Mutating a nanobody against a phage tail fibre protein

The surface that this nanobody covered on its target, a phage tail fibre protein from Methyloversatilis, was mostly helical, with a proline-rich loop alongside. Alanines and a leucine formed a low, nonpolar patch, with polar and charged side chains around it. All structures and changes in binding described here came from a prediction model, and none was measured.

Target sequence, possibly one domain of the protein: MLSRADKLHAERCERSVQRHMDTVAQSWSYDDMRAACTYADEPAVPQFQAEGAALRAWRSLCWAACYQMLNQTIAAGTPRPSVEEVIAALPPVPSRPEVS

Starting nanobody: EVQLVESGGGLVQPGGSLRLSCAASGRTSSIDAMAWFRQAPGQEREFVAGIVVKSGSTLYADSVRGRFTNSRDNSKNTLYLQMNSLRAEDTAVYYCAAVAPSDSGSSSSGYDIVYWGQGTLVTVSS

Computed backbone of the complex, before any changes:
Amino acid sequence: MLSRADKLHAERCERSVQRHMDTVAQSWSYDDMRAACTYADEPAVPQFQAEGAALRAWRSLCWAACYQMLNQTIAAGTPRPSVEEVIAALPPVPSRPEVS
Amino acid sequence: EVQLVESGGGLVQPGGSLRLSCAASGRTSSIDAMAWFRQAPGQEREFVAGIVVKSGSTLYADSVRGRFTNSRDNSKNTLYLQMNSLRAEDTAVYYCAAVAPSDSGSSSSGYDIVYWGQGTLVTVSS
Repeated sequence: MLSRADKLHAERCERSVQRHMDTVAQSWSYDDMRAACTYADEPAVPQFQAEGAALRAWRSLCWAACYQMLNQTIAAGTPRPSVEEVIAALPPVPSRPEVS
Repeated sequence: EVQLVESGGGLVQPGGSLRLSCAASGRTSSIDAMAWFRQAPGQEREFVAGIVVKSGSTLYADSVRGRFTNSRDNSKNTLYLQMNSLRAEDTAVYYCAAVAPSDSGSSSSGYDIVYWGQGTLVTVSS
């Protein structure tokens, strides 16, 4: 069971990671990451599908990196990473797909 | 359930090369992305390279860009990491990760399921 301090810290990291991903989705002209991901399996507009799939996969890798880092520090008893450290460790933003 | 097995680690001199493999088995058809992470002694596990399964697009941490190449053989469900121009700071245990959608359906649950391998040790030393 996570301590109260661990839960509060994870929530701070989660909010920052979510904001980061939403900013990237918005730079591709989607309302937010959730909106972008709705296109991942939608074939009607191939460009949107390619972009949605790329962002959905990237989102998943971002969460993998975030939770691995948080969980590892708890398991090892080491100091919690700062929010800035978590963001810096995330996978880089994917290149925007070009559909031919 | 997905099982991941890494191989290809070993001892290599600085400037050398190694190729890591990660064979995926089990329910692999739902995998959205695969990636390599690494963990040096006393350090946190860090992202190294990733690949988006559907498009084949690759992502690299800045510290490895230009030296490492990530690729995937879809027919064998195997992820590869070609590591060139190796440096002492590349010494780490390298873990393979695979990401699949949660069983909660099409909803944006916010998190996919992440599977990890046991890791393979890479040592770069003279």

Residues were numbered sequentially along each chain, without an antibody numbering scheme. At the start, the binder's Ala33, Ala35 and Val52 covered target Ala57 and Leu61, while its Asp32 formed a salt bridge with target Arg56. CDR3 met target Ser60 and Ala64, and the framework lay against the helix from Ala65 to Thr73 and the target's proline-rich loop. Each candidate carried mutations in the binder and was compared with the parent sequence, the best design up to that point.

The first candidate, p.Leu59Lys/p.Ser108Tyr/p.Val114Met, ranked far worse, and the model could not place it reliably. Leu59 in CDR2 had rested on target Pro92 and Pro94, Val114 in CDR3 had touched target Ala64, and Ser108 had no steady partner. A charge beside the prolines or extra length over the alanine could have been responsible, but the effects could not be separated.

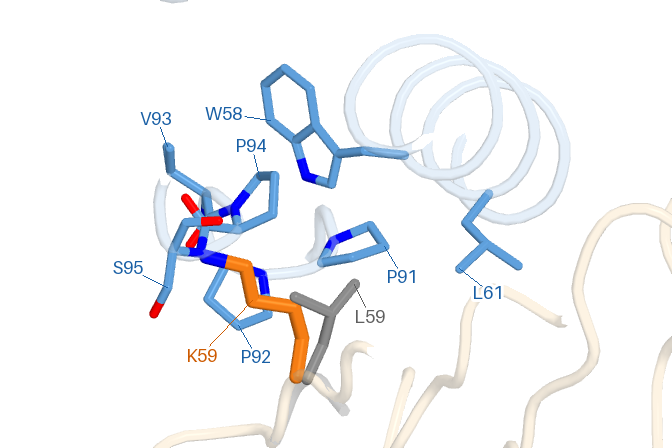
The p.Leu59Lys variant is laid onto the earlier pose near target Pro92 and Pro94, with the old side chain gray, the new one orange and target residues blue. Dashes in these pictures mark polar contacts in a single prediction; a bond that most other predictions lack is treated as absent in the text.

With p.Ala35Pro/p.Ser108Thr/p.Tyr111Leu, predicted binding was greatly reduced, again without a trustworthy pose. Binder Ala35 had lain against target Leu61, and Tyr111 had grazed target Trp63. Proline lacks a backbone NH and may have disturbed the strand at the end of CDR1, although either CDR3 mutation could have contributed.

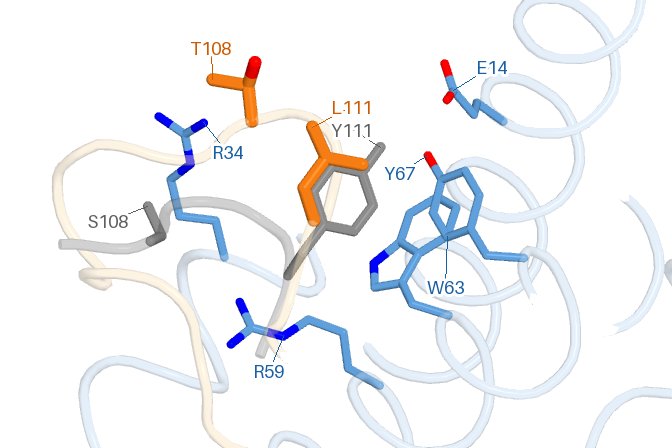
The p.Tyr111Leu and p.Ser108Thr mutations are shown with target Arg34, Arg59, Trp63 and Tyr67.

On its own, p.Tyr111Phe was predicted to be harmless. The phenylalanine ring settled against target Trp63, which tyrosine had only brushed, but the ranking stayed about level. The hydroxyl therefore seemed dispensable in this setting. Without a gain, the parent sequence kept tyrosine.

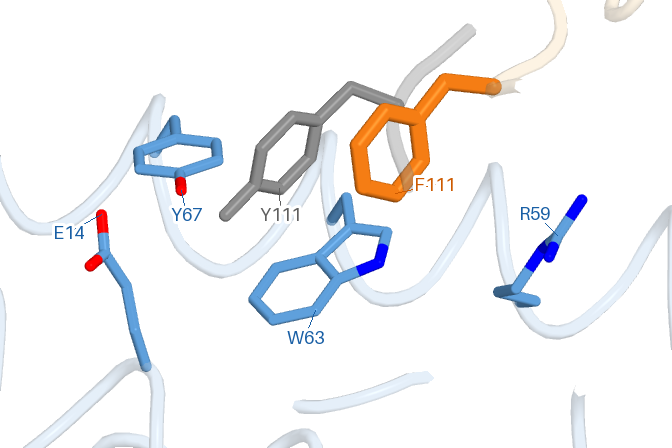
The p.Tyr111Phe mutation is shown near target Trp63 and Tyr67.

Next, p.Val99Ser ranked better and became the parent sequence. This CDR3 valine had pressed on target Ser60, whereas serine scarcely reached it, and binder Val52 gained a contact with target Ala54. Removing a branched side chain may have let the neighbouring loop sit closer to the helix.

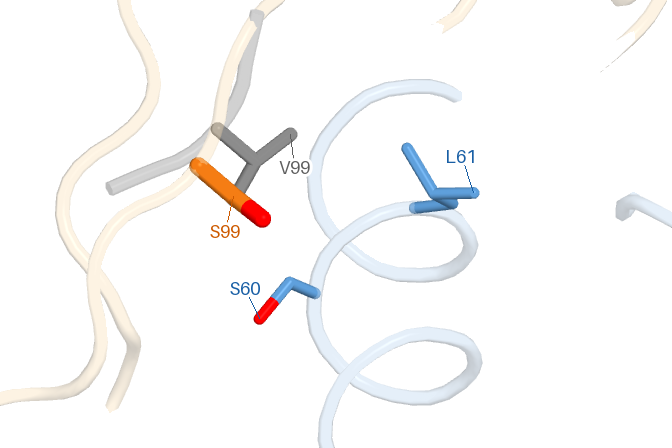
The p.Val99Ser mutation is shown beside target Ser60 and Leu61.

Predicted binding was greatly improved by p.Val114Ala, which was also carried forward. Alanine kept the contact that valine had made with target Ala64, and binder Ser99 now rested against target Ser60. A single methyl group was apparently enough here, and the smaller residue probably allowed CDR3 a snugger fit.

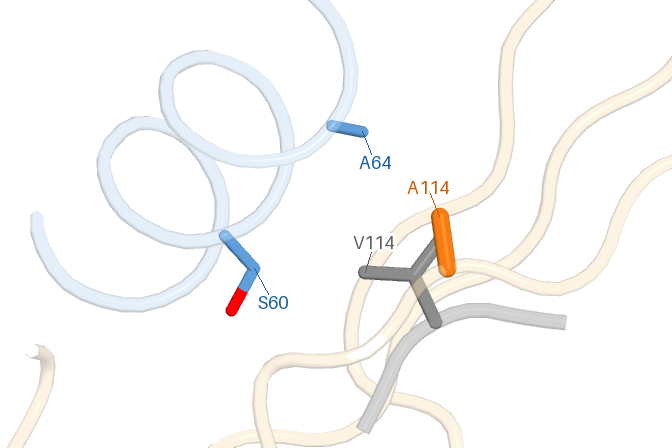
The p.Val114Ala mutation is shown with target Ser60 and Ala64.

In CDR2, p.Lys54Gln was predicted to be harmful and was dropped. In the parent sequence, the lysine formed a salt bridge with target Asp41 and lay along target Gln49 and Ala53. The shorter, neutral glutamine retained only the Ala53 contact. It gave up both a charge pair and some packing, and either loss could have mattered.

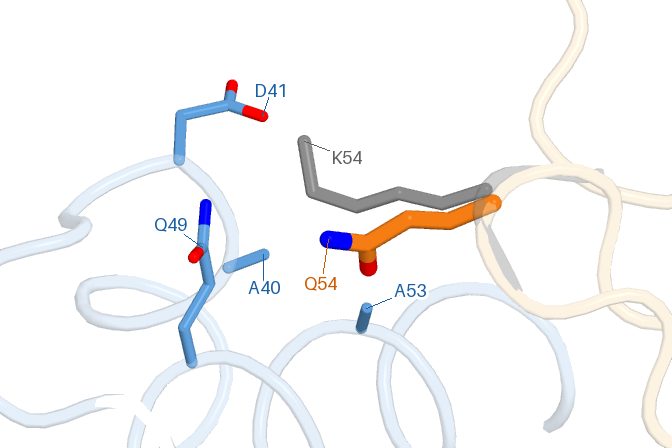
The p.Lys54Gln mutation is shown with target Asp41, Gln49 and Ala53.

The combination p.Ala33Pro/p.Ser106Phe/p.Asp112Arg ranked far worse and yielded no dependable complex. Binder Asp112 had by now been pairing with target Arg59 and hydrogen bonding to target Ser60, so arginine would have put like charges together. That was only one plausible cause: proline also replaced the alanine over target Ala57 and Leu61, and a large ring replaced a serine with no regular contact.

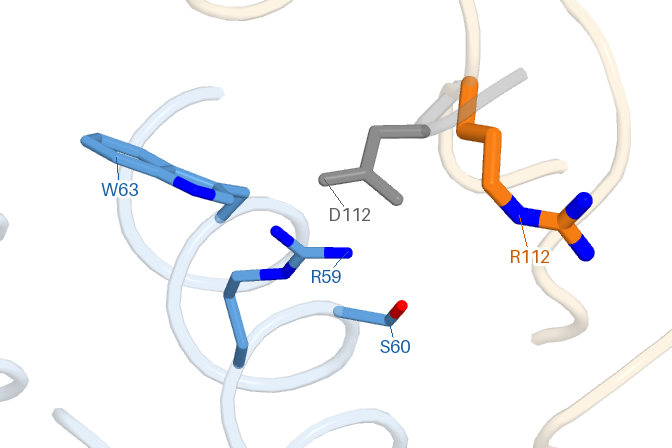
The p.Asp112Arg mutation is shown with target Arg59, Ser60 and Trp63.

Predicted binding also fell sharply with p.Val52Ile/p.Leu59Gly/p.Ser102Ala, whose pose was uncertain. Binder Val52 had fitted against target Ala54 and Ala57, Leu59 had covered target Pro94, and Ser102 had made no lasting contact. Isoleucine might have crowded the alanines, or glycine might have left the proline uncovered.

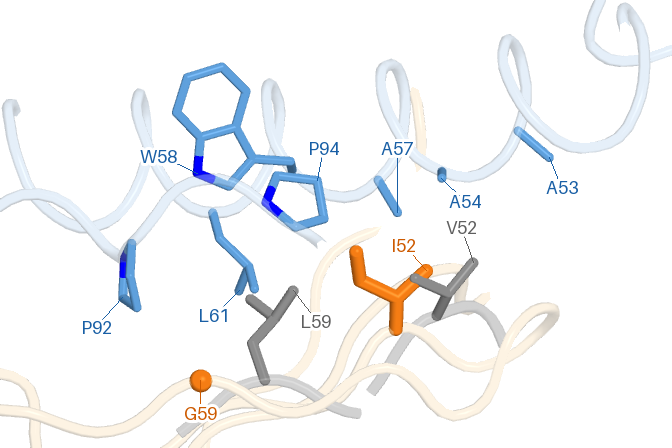
The p.Val52Ile and p.Leu59Gly mutations are shown with target Ala54, Ala57 and Pro94.

The single CDR3 mutation p.Ser106Leu was predicted to be very harmful. Neither serine nor leucine touched the target consistently. Elsewhere, binder Asp32 lost its hydrogen bond to target Ser60 and gained a contact with target Ala57. These shifts hardly explained so large a drop, though a hydrophobic residue may have altered how the loop folded.

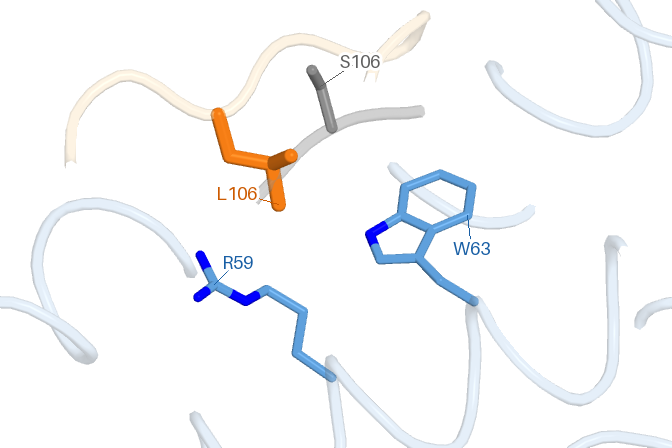
The p.Ser106Leu mutation is shown near target Arg59 and Trp63, with the old binder laid onto the new pose.

One residue earlier, p.Gly105Ser left predicted binding essentially unchanged and was not kept. Serine, like glycine, found no steady partner. Binder Glu44 came close to the like-charged target Glu85, with no evident net cost.

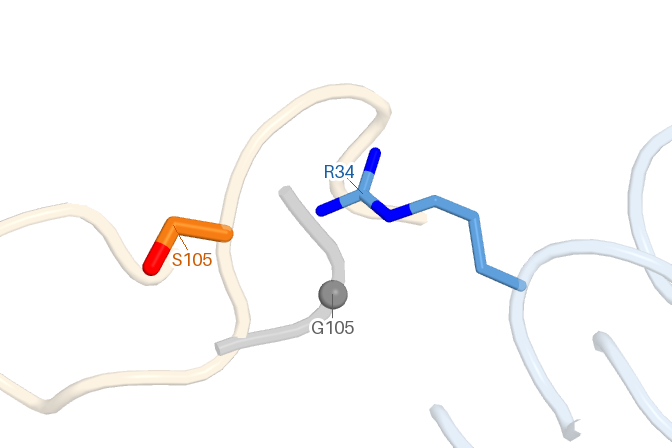
The p.Gly105Ser mutation is shown near target Arg34, with the old binder laid onto the new pose.

Similarly, p.Ser107Asn ranked level with the parent sequence, which stayed in place. Asparagine just reached target Arg59, where serine had made no stable contact. So glancing a touch seemed to add little.

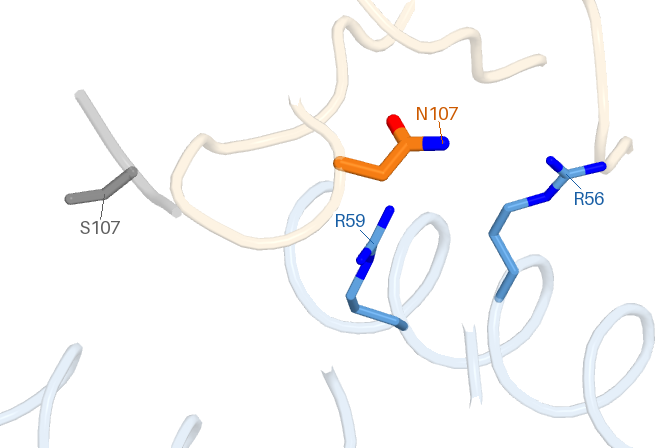
The p.Ser107Asn mutation is shown near target Arg56 and Arg59, with the old binder laid onto the new pose.

The candidate p.Ala33Val/p.Val52Phe/p.Ser99Val ranked far worse, and its position on the target was unresolved. All three mutations enlarged residues facing the target helix from Ala54 to Leu61, and one reversed the earlier gain at binder position 99. Crowding was a reasonable inference, though no single mutation could be blamed.

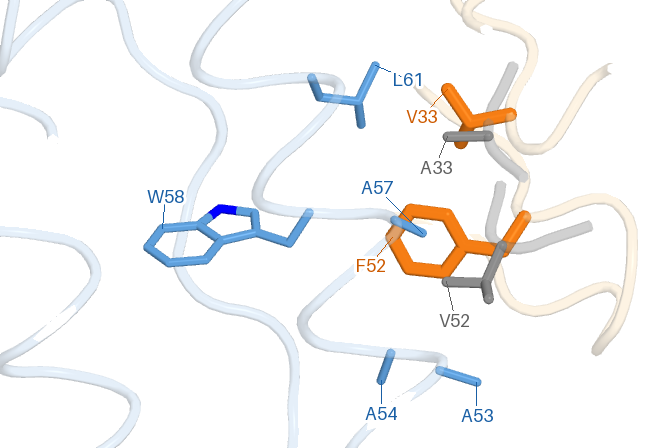
The p.Val52Phe and p.Ala33Val mutations are shown with target Ala54, Ala57 and Leu61.

For p.Asp32Glu/p.Val52Phe/p.Ser99Val, predicted binding was again much reduced. Glutamate kept the salt bridge to target Arg56 but lost aspartate's hydrogen bond to target Ser60. Binder Phe52 and Val99 both reached target Leu61, while Phe52 gave up target Ala54. Three other contacts disappeared: binder Ala33 with target Ala57, binder Ala35 with target Leu61, and binder Lys54 with target Gln49. The larger side chains appeared to prop the surfaces apart.

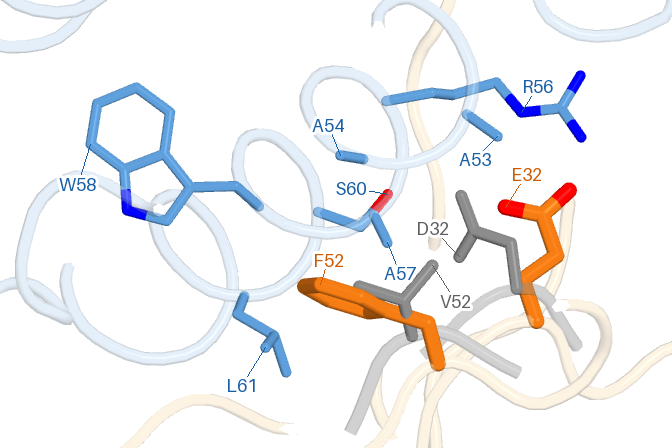
The p.Val52Phe and p.Asp32Glu mutations are shown with target Arg56, Ala57, Ser60 and Leu61.

The combination p.Lys54Phe/p.Gly105Asp/p.Ser107Lys was predicted to be helpful, and all three mutations entered the parent sequence. Phenylalanine lost the salt bridge to target Asp41 but, unlike the earlier glutamine, kept contact with both target Gln49 and Ala53. Binder Asp105 lay against target Arg34 and formed a salt bridge where glycine had offered nothing. Lys107 had no steady partner. The ring's packing and the new charge pair were both plausible contributors, but neither was tested alone.

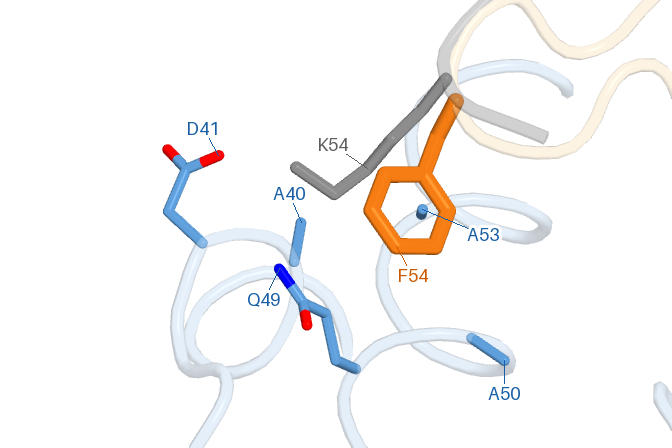
The p.Lys54Phe mutation is shown with target Asp41, Gln49 and Ala53.

In CDR1, p.Asp32Thr ranked far worse. Aspartate had held target Arg56 by a salt bridge and target Ser60 by a hydrogen bond, whereas neutral threonine only skimmed those residues and Ala57. Binder Tyr111 also lost its contacts with target Glu14 and Trp63, and binder Asp112 lost a hydrogen bond to the target's Ser60 backbone. The carboxylate thus seemed to anchor more than its own loop.

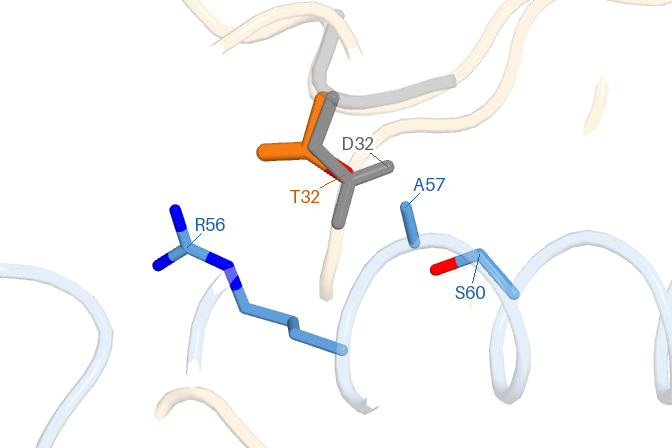
The p.Asp32Thr mutation is shown with target Arg56, Ala57 and Ser60.

A large loss of predicted binding followed p.Ala33Ile/p.Ser99Thr/p.Pro101Glu, for which no reliable pose emerged. Branched residues replaced the small ones facing target Ala57, Ser60 and Leu61, and glutamate replaced a CDR3 proline that had leaned on target Arg56. Although glutamate could in principle pair with arginine, crowding or lost loop rigidity may have outweighed any benefit.

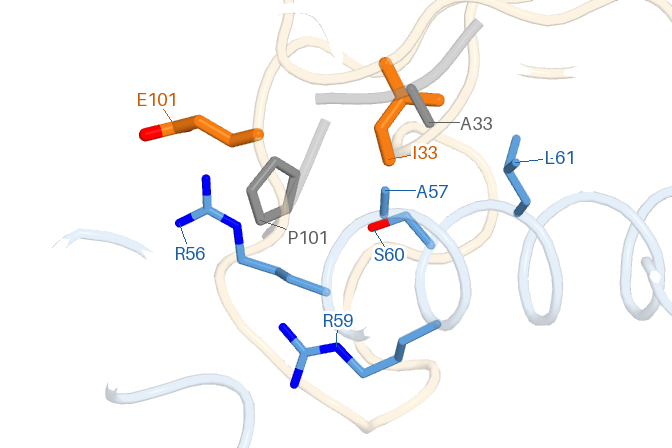
The p.Ala33Ile and p.Pro101Glu mutations are shown with target Arg56, Ala57 and Leu61.

The mutation p.Ser99Trp was predicted to be strongly harmful. Tryptophan touched target Ser60, Leu61 and Ala64, where serine had met only Ser60, and binder Phe54 gained target Ala50. However, binder Ala33 and Ala35 both lost target Leu61, and binder Asp32 lost its hydrogen bond to target Ser60. The large ring apparently made its contacts by displacing its neighbours, consistent with serine outranking valine here.

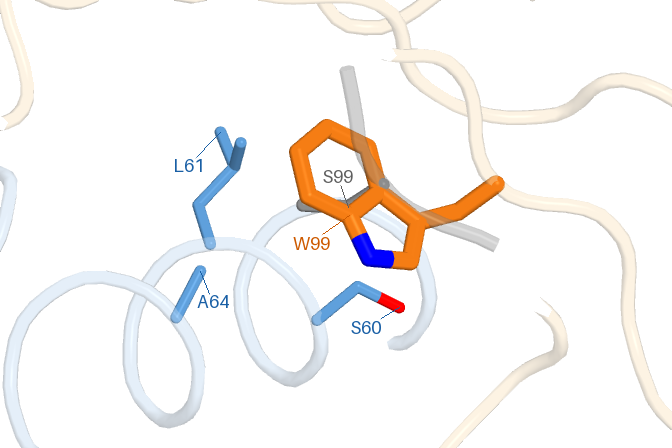
The p.Ser99Trp mutation is shown with target Ser60, Leu61 and Ala64.

The best design overall was p.Lys54Phe/p.Val99Ser/p.Gly105Asp/p.Ser107Lys/p.Val114Ala. It ranked far better than the starting nanobody, and its interface was predicted with confidence.

Final sequence: EVQLVESGGGLVQPGGSLRLSCAASGRTSSIDAMAWFRQAPGQEREFVAGIVVFSGSTLYADSVRGRFTNSRDNSKNTLYLQMNSLRAEDTAVYYCAASAPSDSDSKSSGYDIAYWGQGTLVTVSS

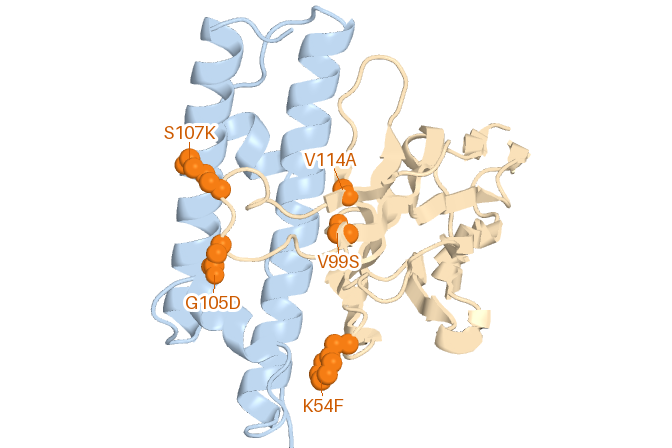
The whole final complex is shown with the target pale blue, the binder pale orange and the side chains that differ from the start as orange spheres.

Taken together, the predictions favored small binder side chains against the target's central helix. The clearest evidence came from Ser99 over target Ser60 and Ala114 over target Ala64. Binder Ala33, Ala35 and Val52 completed this close fit around target Ala54, Ala57 and Leu61, although they were only ever mutated in combinations.

Around that centre, the predictions favored acidic residues facing the target's arginines: Asp32 at Arg56, which a single mutation supported, and, less directly, Asp112 at Arg59 and Asp105 at Arg34. Binder position 54 accommodated lysine or phenylalanine, both able to span target Gln49 and Ala53, and position 111 accepted either tyrosine or phenylalanine beside target Trp63. Binder Leu59 and Phe47 covered the target's prolines, while framework Phe37, Gln39, Glu44, Arg45 and Trp116 met the target from Ala64 to Gln72; these framework positions were never varied.

The changes to avoid, according to the predictions, were added bulk at the centre, loss of the charge at binder position 32, glutamine at position 54 and leucine at position 106. Extra contacts made by a large side chain did not compensate for pushing its small neighbours off the helix.